Q: The target is a response regulator from Pseudomonas, possibly just one domain of it, and the binder is a 93-residue minibinder.

Target: MENTLVLIIEDEPSLREFLVTLVEDIGGCAVAVDTVDAGLSLLPGQPWNLLVTDVNTPGRGDGWDVAWAAYKQDATLPVLVTSGGNGDLNGTLPPTALFVSKPWSLEQMTALLESRLCRTDAERQHAFQAPEA

Starting design: MSAIELLEEFKKAMKELKEEAKKVFRERRRSRRRRSRRRRRRLRRRIRLLILEIPALKTQVGKMLLKEGMSEEEAEYRLNKVEEDVKNFIASN

Predicted complex (target, then binder):
């Protein structure tokens, strides 16, 4: 079983717990931190499959900083950047990043996570919907 | 987005969550007949996610209401009133 590894940067405890649980539900593994600064520290240490970051967290860095750092480190790493404010869209995102406006629902976020992770293996999908019948 | 619009969006989201919960509870009852541990585990995780979604949405909308000028006390009261029906429904299943 291959583990998908997701870095989550979210300062709201309830939203952070929801995101971790959702990643686990779709079969991935999550590492969650509450600041962009902490996320920047973790970014080079693991083979991440997805970065999910809030734009604004306590501290100096922002979600734009970590999205660009992720792109420079790995131009194939998908990024979801989330924000509750309209003024947060004041710069360019790297090509690997998608912006997601709050509030987002379980259904919305599940679809985004699944599409960005491209988790589908032909063998795993066959076992799931499989000809064992 | 105005406070009125935010509260209506939250109300709509809670209504949709309740409908999804109904579907999941029906599927859970049916899955006992199929003897599938994997399907039952998936359904338990799905139920947990629906329960966690309530505070997750409430937190997101709550912060936006505060930005629109609503007091913390009023925002909490109004959001709790909207979520009560869904929470009661889930607790009864």
């Amino acid at each position: 079983m291959e583990n998908t590894l997701v870095l989550i940067i979210e300062d709201e405890p309830s939203l952070r717990e929801f995101l971790v649980t959702l990643v686990e539900d779709i079969g991935g593994c999550a590492v969650a931190v509450d600041t962009v600064d902490a996320g920047l520290s973790l970014l080079p240490g693991q083979p991440w499959n997805l970065l999910v970051t809030d734009v604004n967290t306590p501290g100096r860095g922002d979600g734009w900083d970590v999205a660009w750092a992720a792109y420079k480190q790995d131009a194939t790493l998908p990024v979801l950047v989330t924000s509750g404010g309209n003024g947060d869209l004041n710069g360019t995102l790297p090509p690997t990043a998608l912006f997601v406006s709050k509030p987002w629902s379980l259904e919305q976020m599940t679809a985004l996570l699944e599409s960005r992770l491209c988790r589908t293996d032909a063998e795993r999908q066959h076992a799931f919907q499989a000809p064992e019948a | 987005m105005s406070a009125i619009e935010l509260l209506e969006e939250f109300k709509k989201a809670m209504k949709e969550l309740k409908e999804e919960a109904k579907k999941v509870f029906r599927e859970r009852r049916r899955s006992r007949r199929r003897r599938s541990r994997r399907r039952r585990r998936r359904l338990r995780r799905r139920i947990r996610l629906l329960i966690l979604e309530i505070p997750a949405l409430k937190t997101q909308v709550g912060k936006m209401l505060l930005k629109e000028g609503m007091s913390e006390e009023e925002a909490e009261y109004r959001l709790n009133k909207v979520e009560e029906d869904v929470k009661n429904f889930i607790a009864s299943n």

How does the design sit?

A: Every structure and binding outcome here is predicted from modelled interfaces, not measured. The binder lays its second helix across the target. Binder L49, L52, E53 and A56 cover a patch around target F18, T21, L22 and L106, and E53 hydrogen bonds to the L106 backbone. Further along, binder Q60, V61 and M64 meet the target loop around P103, with Q60 also touching L15 and bonding to the W104 backbone. At the edges, binder T59 hydrogen bonds to target S14, while binder R45 and K63 form salt bridges with target D25 and E12, respectively.

Q: The starting design is the baseline until something beats it. If V61I were built, would it bind the target better?

A: Probably not; it is predicted to fall far short. Binder V61 rests on target P103, and with isoleucine there the binder has no reliable placement. One extra methylene is a small change, so the fit against that proline may be tight.

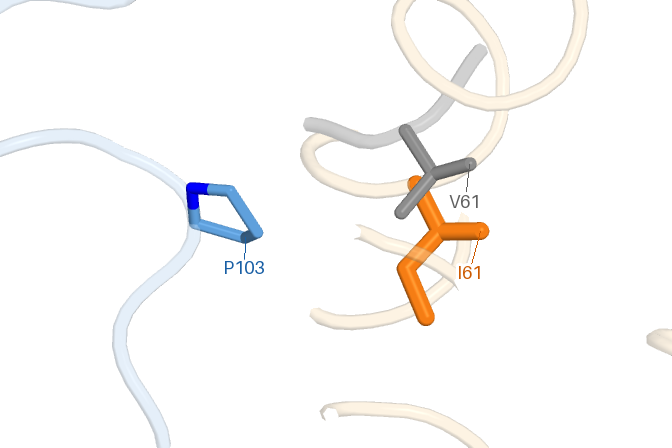
V61I beside target P103, with the old side chain in gray, the new one in orange and target residues in blue. In every panel, a dashed line is a polar contact in that particular model; some don't hold up in repeat predictions, and the text doesn't count them.

Q: Should R38E+R45M+R46S+A56R be avoided?

A: Yes, predicted binding drops sharply, and no clear pose emerges. Binder R38 has no steady contact and R46 only grazes the target. However, methionine cannot keep R45's salt bridge to target D25, and A56R puts a long, charged side chain where a methyl group meets target F18. Either could be costly, but this step cannot separate them.

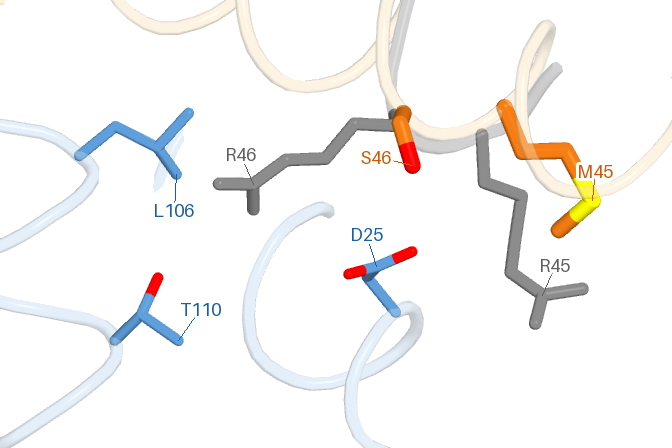
R45M and R46S, laid onto the earlier pose, with target D25, L106 and T110.

Q: Is Q60W likely to hurt the interaction?

A: Yes, it is expected to hurt badly. Binder Q60 fits among target L15, K102, P103 and W104, bonding to the W104 backbone. With tryptophan the binding mode becomes uncertain, which suggests that a broad, rigid ring does not fit where a slim chain does.

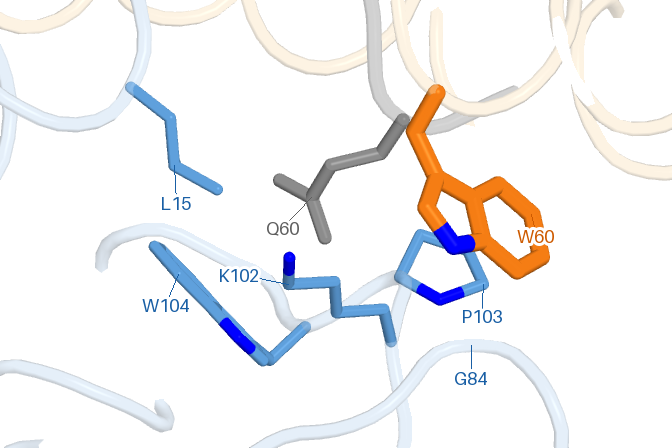
Q60W with target L15, G84, K102, P103 and W104.

Q: I'm thinking about R46L+E53D+Q60F+M64N. Worth it?

A: Probably not; binding is predicted to fall steeply, with no dependable pose. Binder position 60 again gets a ring. Aspartate may be too short to keep E53's bond to the target L106 backbone, and asparagine offers target K102 and P103 less nonpolar surface than M64 does. R46 is marginal to begin with, and the blame cannot be pinned on one edit.

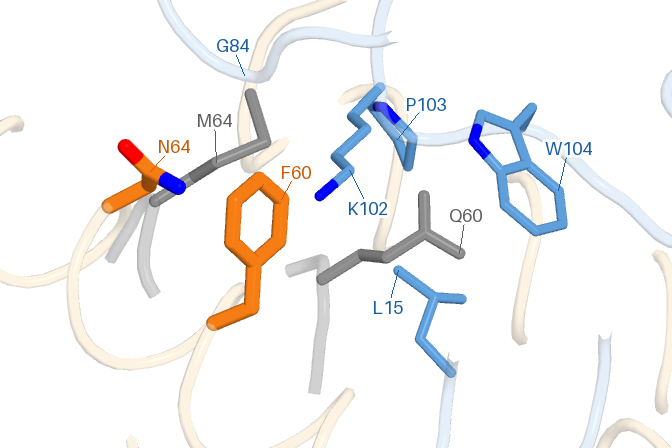
Q60F and M64N, laid onto the earlier pose, with target L15, G84, K102, P103 and W104.

Q: Is L49R+L57Q worse at binding than the baseline?

A: Yes, far worse by prediction, and the binder finds no convincing position. Its L49 lies against target F18, T21, L22, D25 and L106, a mostly nonpolar surface that should suit arginine poorly despite the nearby aspartate. Binder L57 only brushes target W104 and S105, so L49R is the likelier cause, though neither edit appears alone.

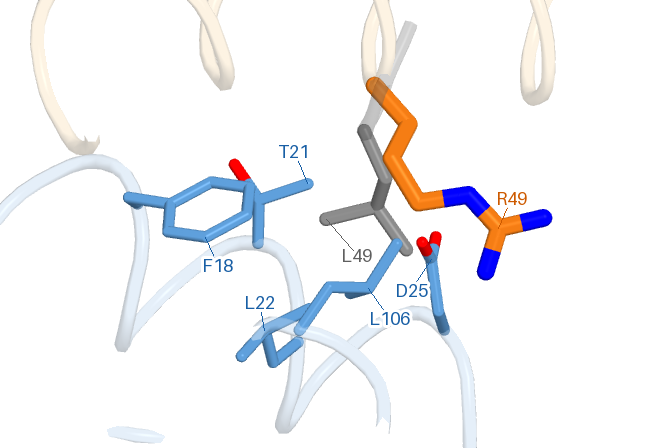
L49R with target F18, T21, L22, D25 and L106.

Q: Would E53V+Q60P beat the baseline?

A: Probably not; it is predicted to trail by a wide margin, with its placement unresolved. Neither new side chain can make the hydrogen bonds that binder E53 and Q60 form with the target backbone. Proline may also distort the helix that carries the interface.

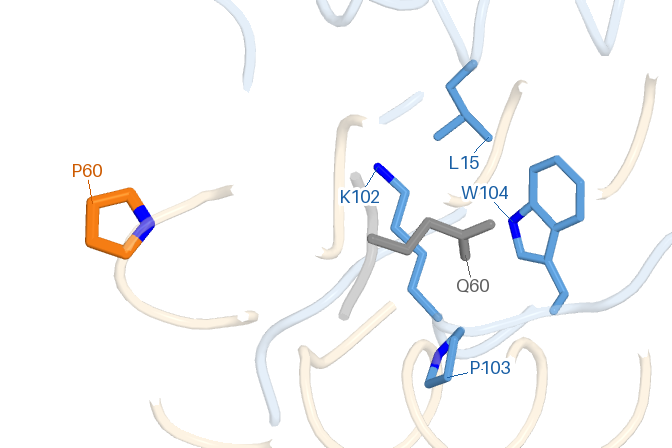
Q60P, laid onto the earlier pose, with target L15, K102, P103 and W104.

Q: Should I stay away from R28L?

A: No, it boosts predicted binding and becomes the baseline. Position 28 is on the binder's first helix, and neither arginine nor leucine has a steady target contact there. Elsewhere, binder K63 stops packing against target E12. The contacts do not explain the gain.

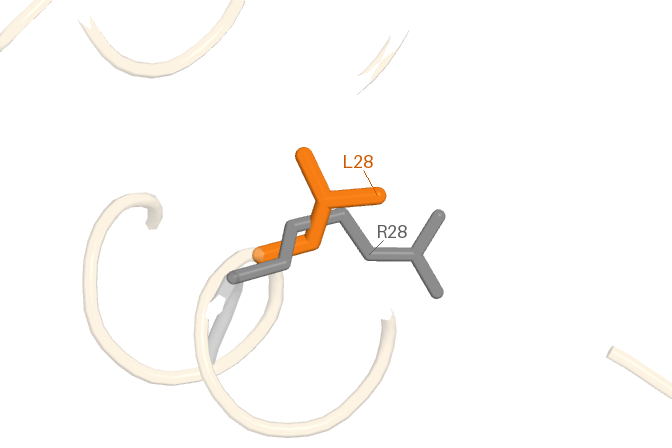
R28L, with no target residue close enough to be drawn.

Q: With R28L in place, is P55K likely to do harm?

A: Yes, the predicted loss is large. Binder P55 only skims target S14, whereas lysine packs against it. Binder L57 gains contact with target P103, but Q60 loses both its packing and its hydrogen bond with target W104, and binder R48 loses a salt bridge to target E17. The new contact may nudge the helix out of position in this design.

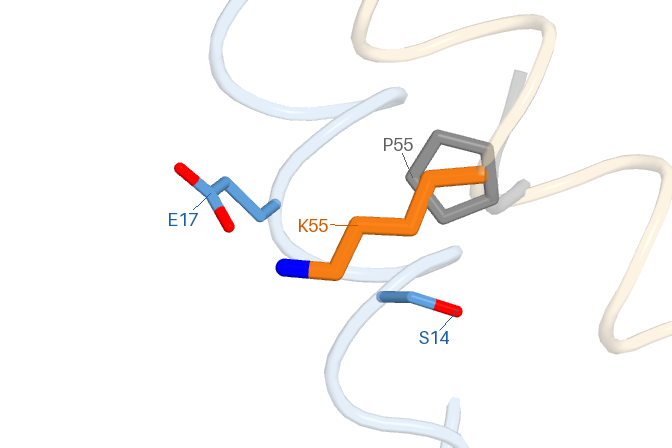
P55K with target S14 and E17.

Q: Is Q60M+K67R worth making?

A: Probably, yes. A gain in binding is predicted, and both edits join the baseline. Binder M60 keeps glutamine's packing on target L15, K102, P103 and W104 while giving up the hydrogen bond. Methionine is similarly slim and flexible but less polar, which plausibly suits this site. Binder R67 just reaches target G84 and G85, where lysine has no steady contact. Q60M looks the likelier contributor, but the edits come as a pair.

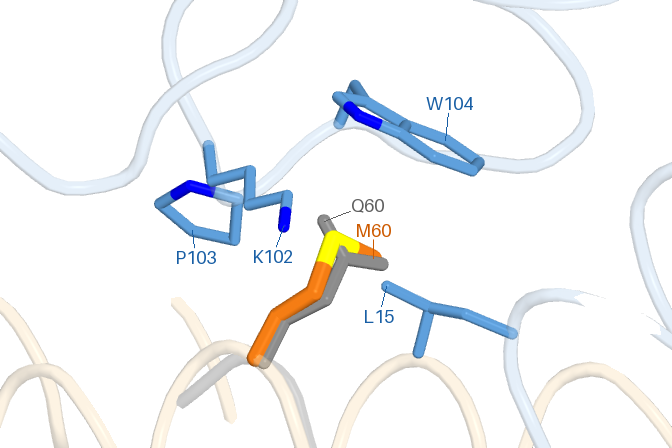
Q60M with target L15, K102, P103 and W104.

Q: Does E16K+M64Q bind worse than this baseline?

A: No, it is predicted to be about equivalent, so the baseline stays. On the binder's first helix, K16 gains a salt bridge to target E107, and L6 picks up target P103. Meanwhile, binder Q64 only grazes target G84 and K102, giving up methionine's packing on K102 and P103, and the bridge from binder R45 to target D25 disappears. The gains and losses may cancel.

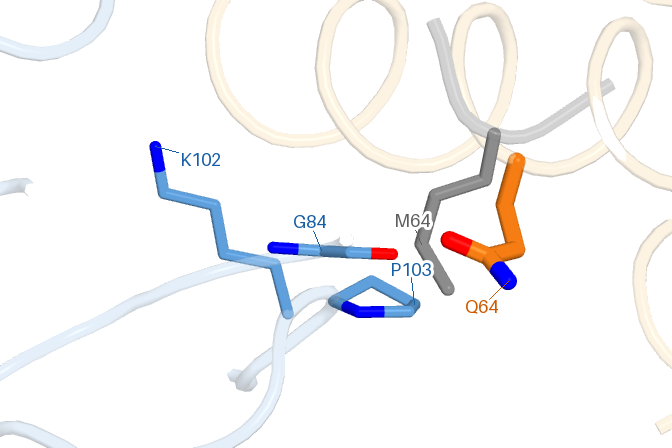
M64Q with target G84, K102 and P103.

Q: Suppose P55L were built. Would it come out ahead?

A: Probably not; its predicted binding is much weaker. Like the earlier lysine, leucine packs on target S14. Binder R48 gains a hydrogen bond to target T21, but binder V61 leaves target P103 and M64 leaves target K102. Once more, closer contact with S14 accompanies a looser hold on the loop.

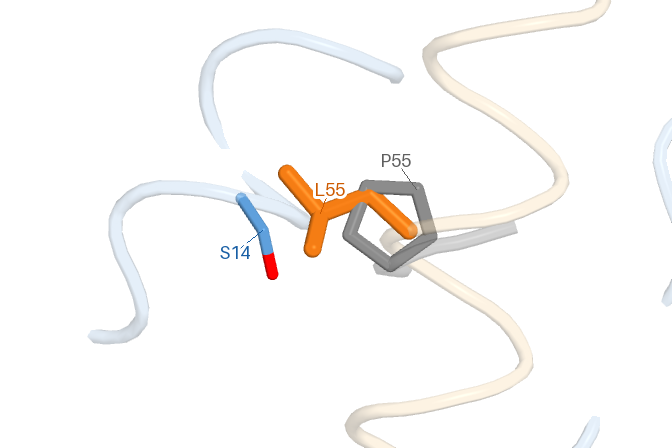
P55L with target S14.

Q: Is L52F one to avoid?

A: Yes, predicted binding falls a long way. Binder L52 packs on target E17 and T21, and phenylalanine keeps those contacts and adds F18. The contacts give no clear reason for the loss, although the ring may be too bulky to sit comfortably between the helices.

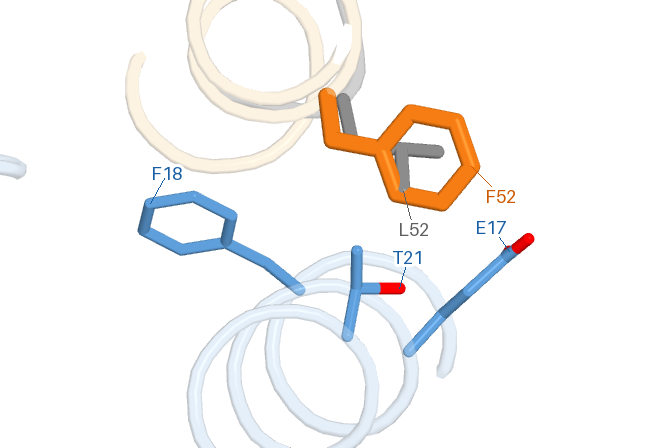
L52F with target E17, F18 and T21.

Q: Is L49V+E53V+A56Y+K63Y likely to weaken the interaction?

A: Yes, severely according to the prediction, which no longer settles on a pose. The valines shorten binder side chains that reach target F18 and L106, and they favor helices less. Tyrosine at 56 could crowd target L15 and F18, while tyrosine at 63 cannot keep the salt bridge to target E12. Their separate effects are unknown.

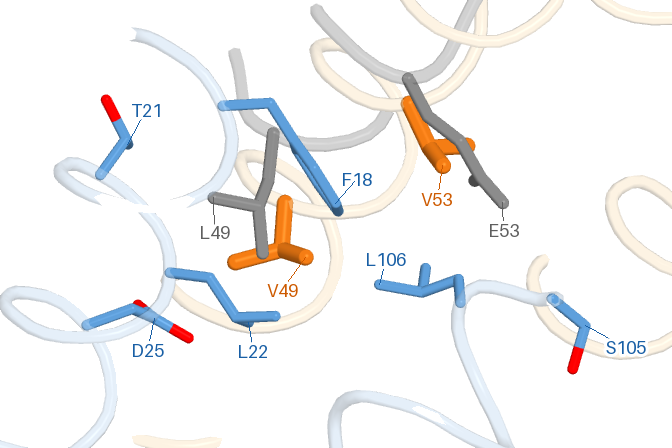
L49V and E53V with target F18, T21, L22, D25, S105 and L106.

Q: What about L50Y+V61A? Worth it?

A: Probably not; binding is predicted to fall. Binder Y50 packs on target L106 as leucine does, and binder R46 gains a salt bridge to target D25, but A61 loses hold of target P103. Together with V61I, this hints that valine is a good size there, though L50Y may share the blame.

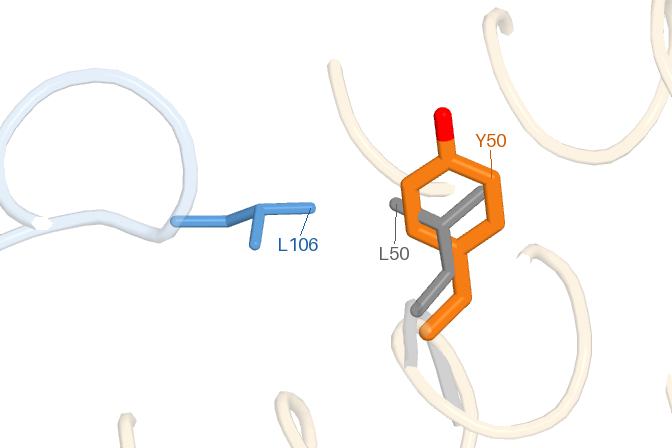
L50Y with target L106.

Q: Is E53Y+P55K+K63E+R67K worse than the baseline?

A: No, it is predicted to bind better. All these edits carry forward, returning position 67 to its original lysine. Binder Y53 keeps glutamate's contacts with target F18 and L106, adds W104 and S105, and hydrogen bonds to the backbone of both W104 and L106. A ring tipped with a hydroxyl suits a nonpolar patch bordered by exposed backbone, so this edit may drive the gain, though it is not isolated.

Binder K55 only brushes target S14 this time, which may be why it is tolerated, and K67 still just skims target G84 and G85. There are apparent costs too: binder E63 replaces a salt bridge with a like charge near target E12, and binder L49 loses target L106.

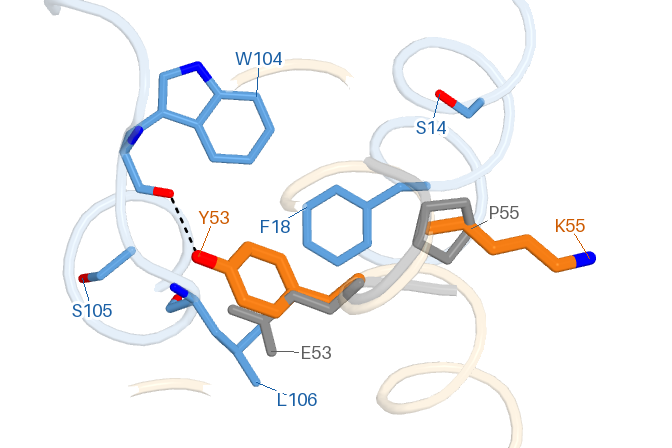
E53Y and P55K with target S14, F18, W104, S105 and L106.

Q: Would M60R improve on that?

A: Probably not; it is predicted to fall well behind, so M60 stays. Arginine leaves methionine's site, packs on target G84 and brings a positive charge close to target K102. The pose shifts: binder R45, L49 and A56 gain contacts, but Y53 loses target S105 and its bond to the L106 backbone, and binder T59 loses target L15. A charge seems ill suited to this site.

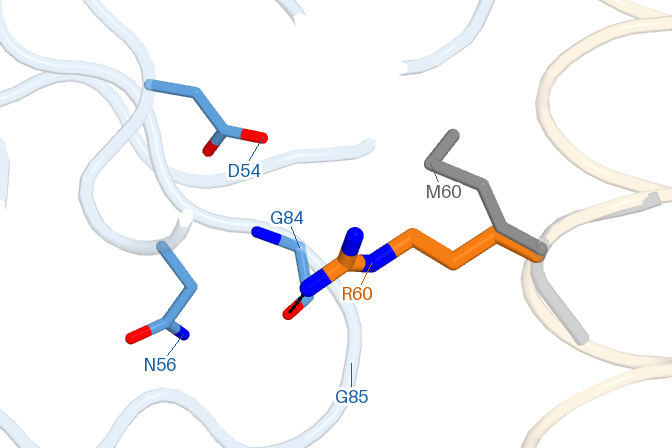
M60R, with the old binder laid onto the new pose, beside target D54, N56, G84 and G85.

Q: Which design is best overall?

A: It is the one carrying R28L+E53Y+P55K+Q60M+K63E. It is predicted to bind far better than the start, and its modelled interface is confident.

Final design: MSAIELLEEFKKAMKELKEEAKKVFRELRRSRRRRSRRRRRRLRRRIRLLILYIKALKTMVGEMLLKEGMSEEEAEYRLNKVEEDVKNFIASN

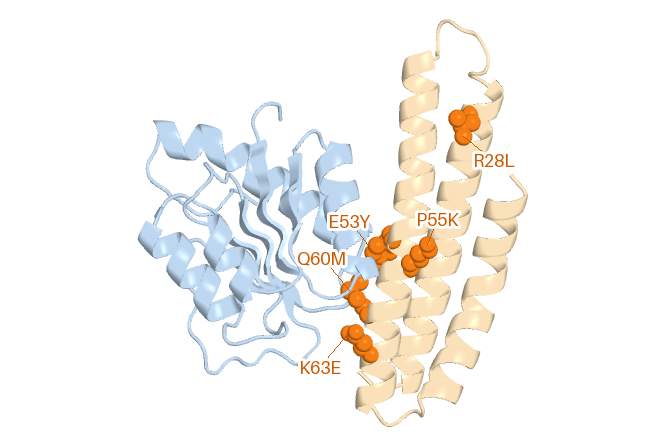
The whole final complex, with the target in pale blue, the binder in pale orange and the side chains that differ from the start as orange spheres.

Q: What does this target want from a binder?

A: The predictions favor a helix with closely fitted, mostly nonpolar side chains. Around target F18, that means leucines at binder 49 and 52, a small alanine at 56, and tyrosine at 53 to pack while bonding to the W104 and L106 backbone. At the K102 to W104 loop, they favor a slim, uncharged methionine at binder 60 and valine at 61, with M64 alongside. Binder R48 and T59 supply polar contacts to target E17 and S14. The salt bridges to target D25 and E12 appear dispensable, and leucine at binder 28 is favored for reasons the interface does not reveal.

The predictions argue against rings or arginine at binder 60, phenylalanine at 52, isoleucine at 61 and a side chain at 55 that presses on target S14. Proline at 60, arginine or valine at 49, and bulk at 56 are also suspect, though they appear only alongside other edits.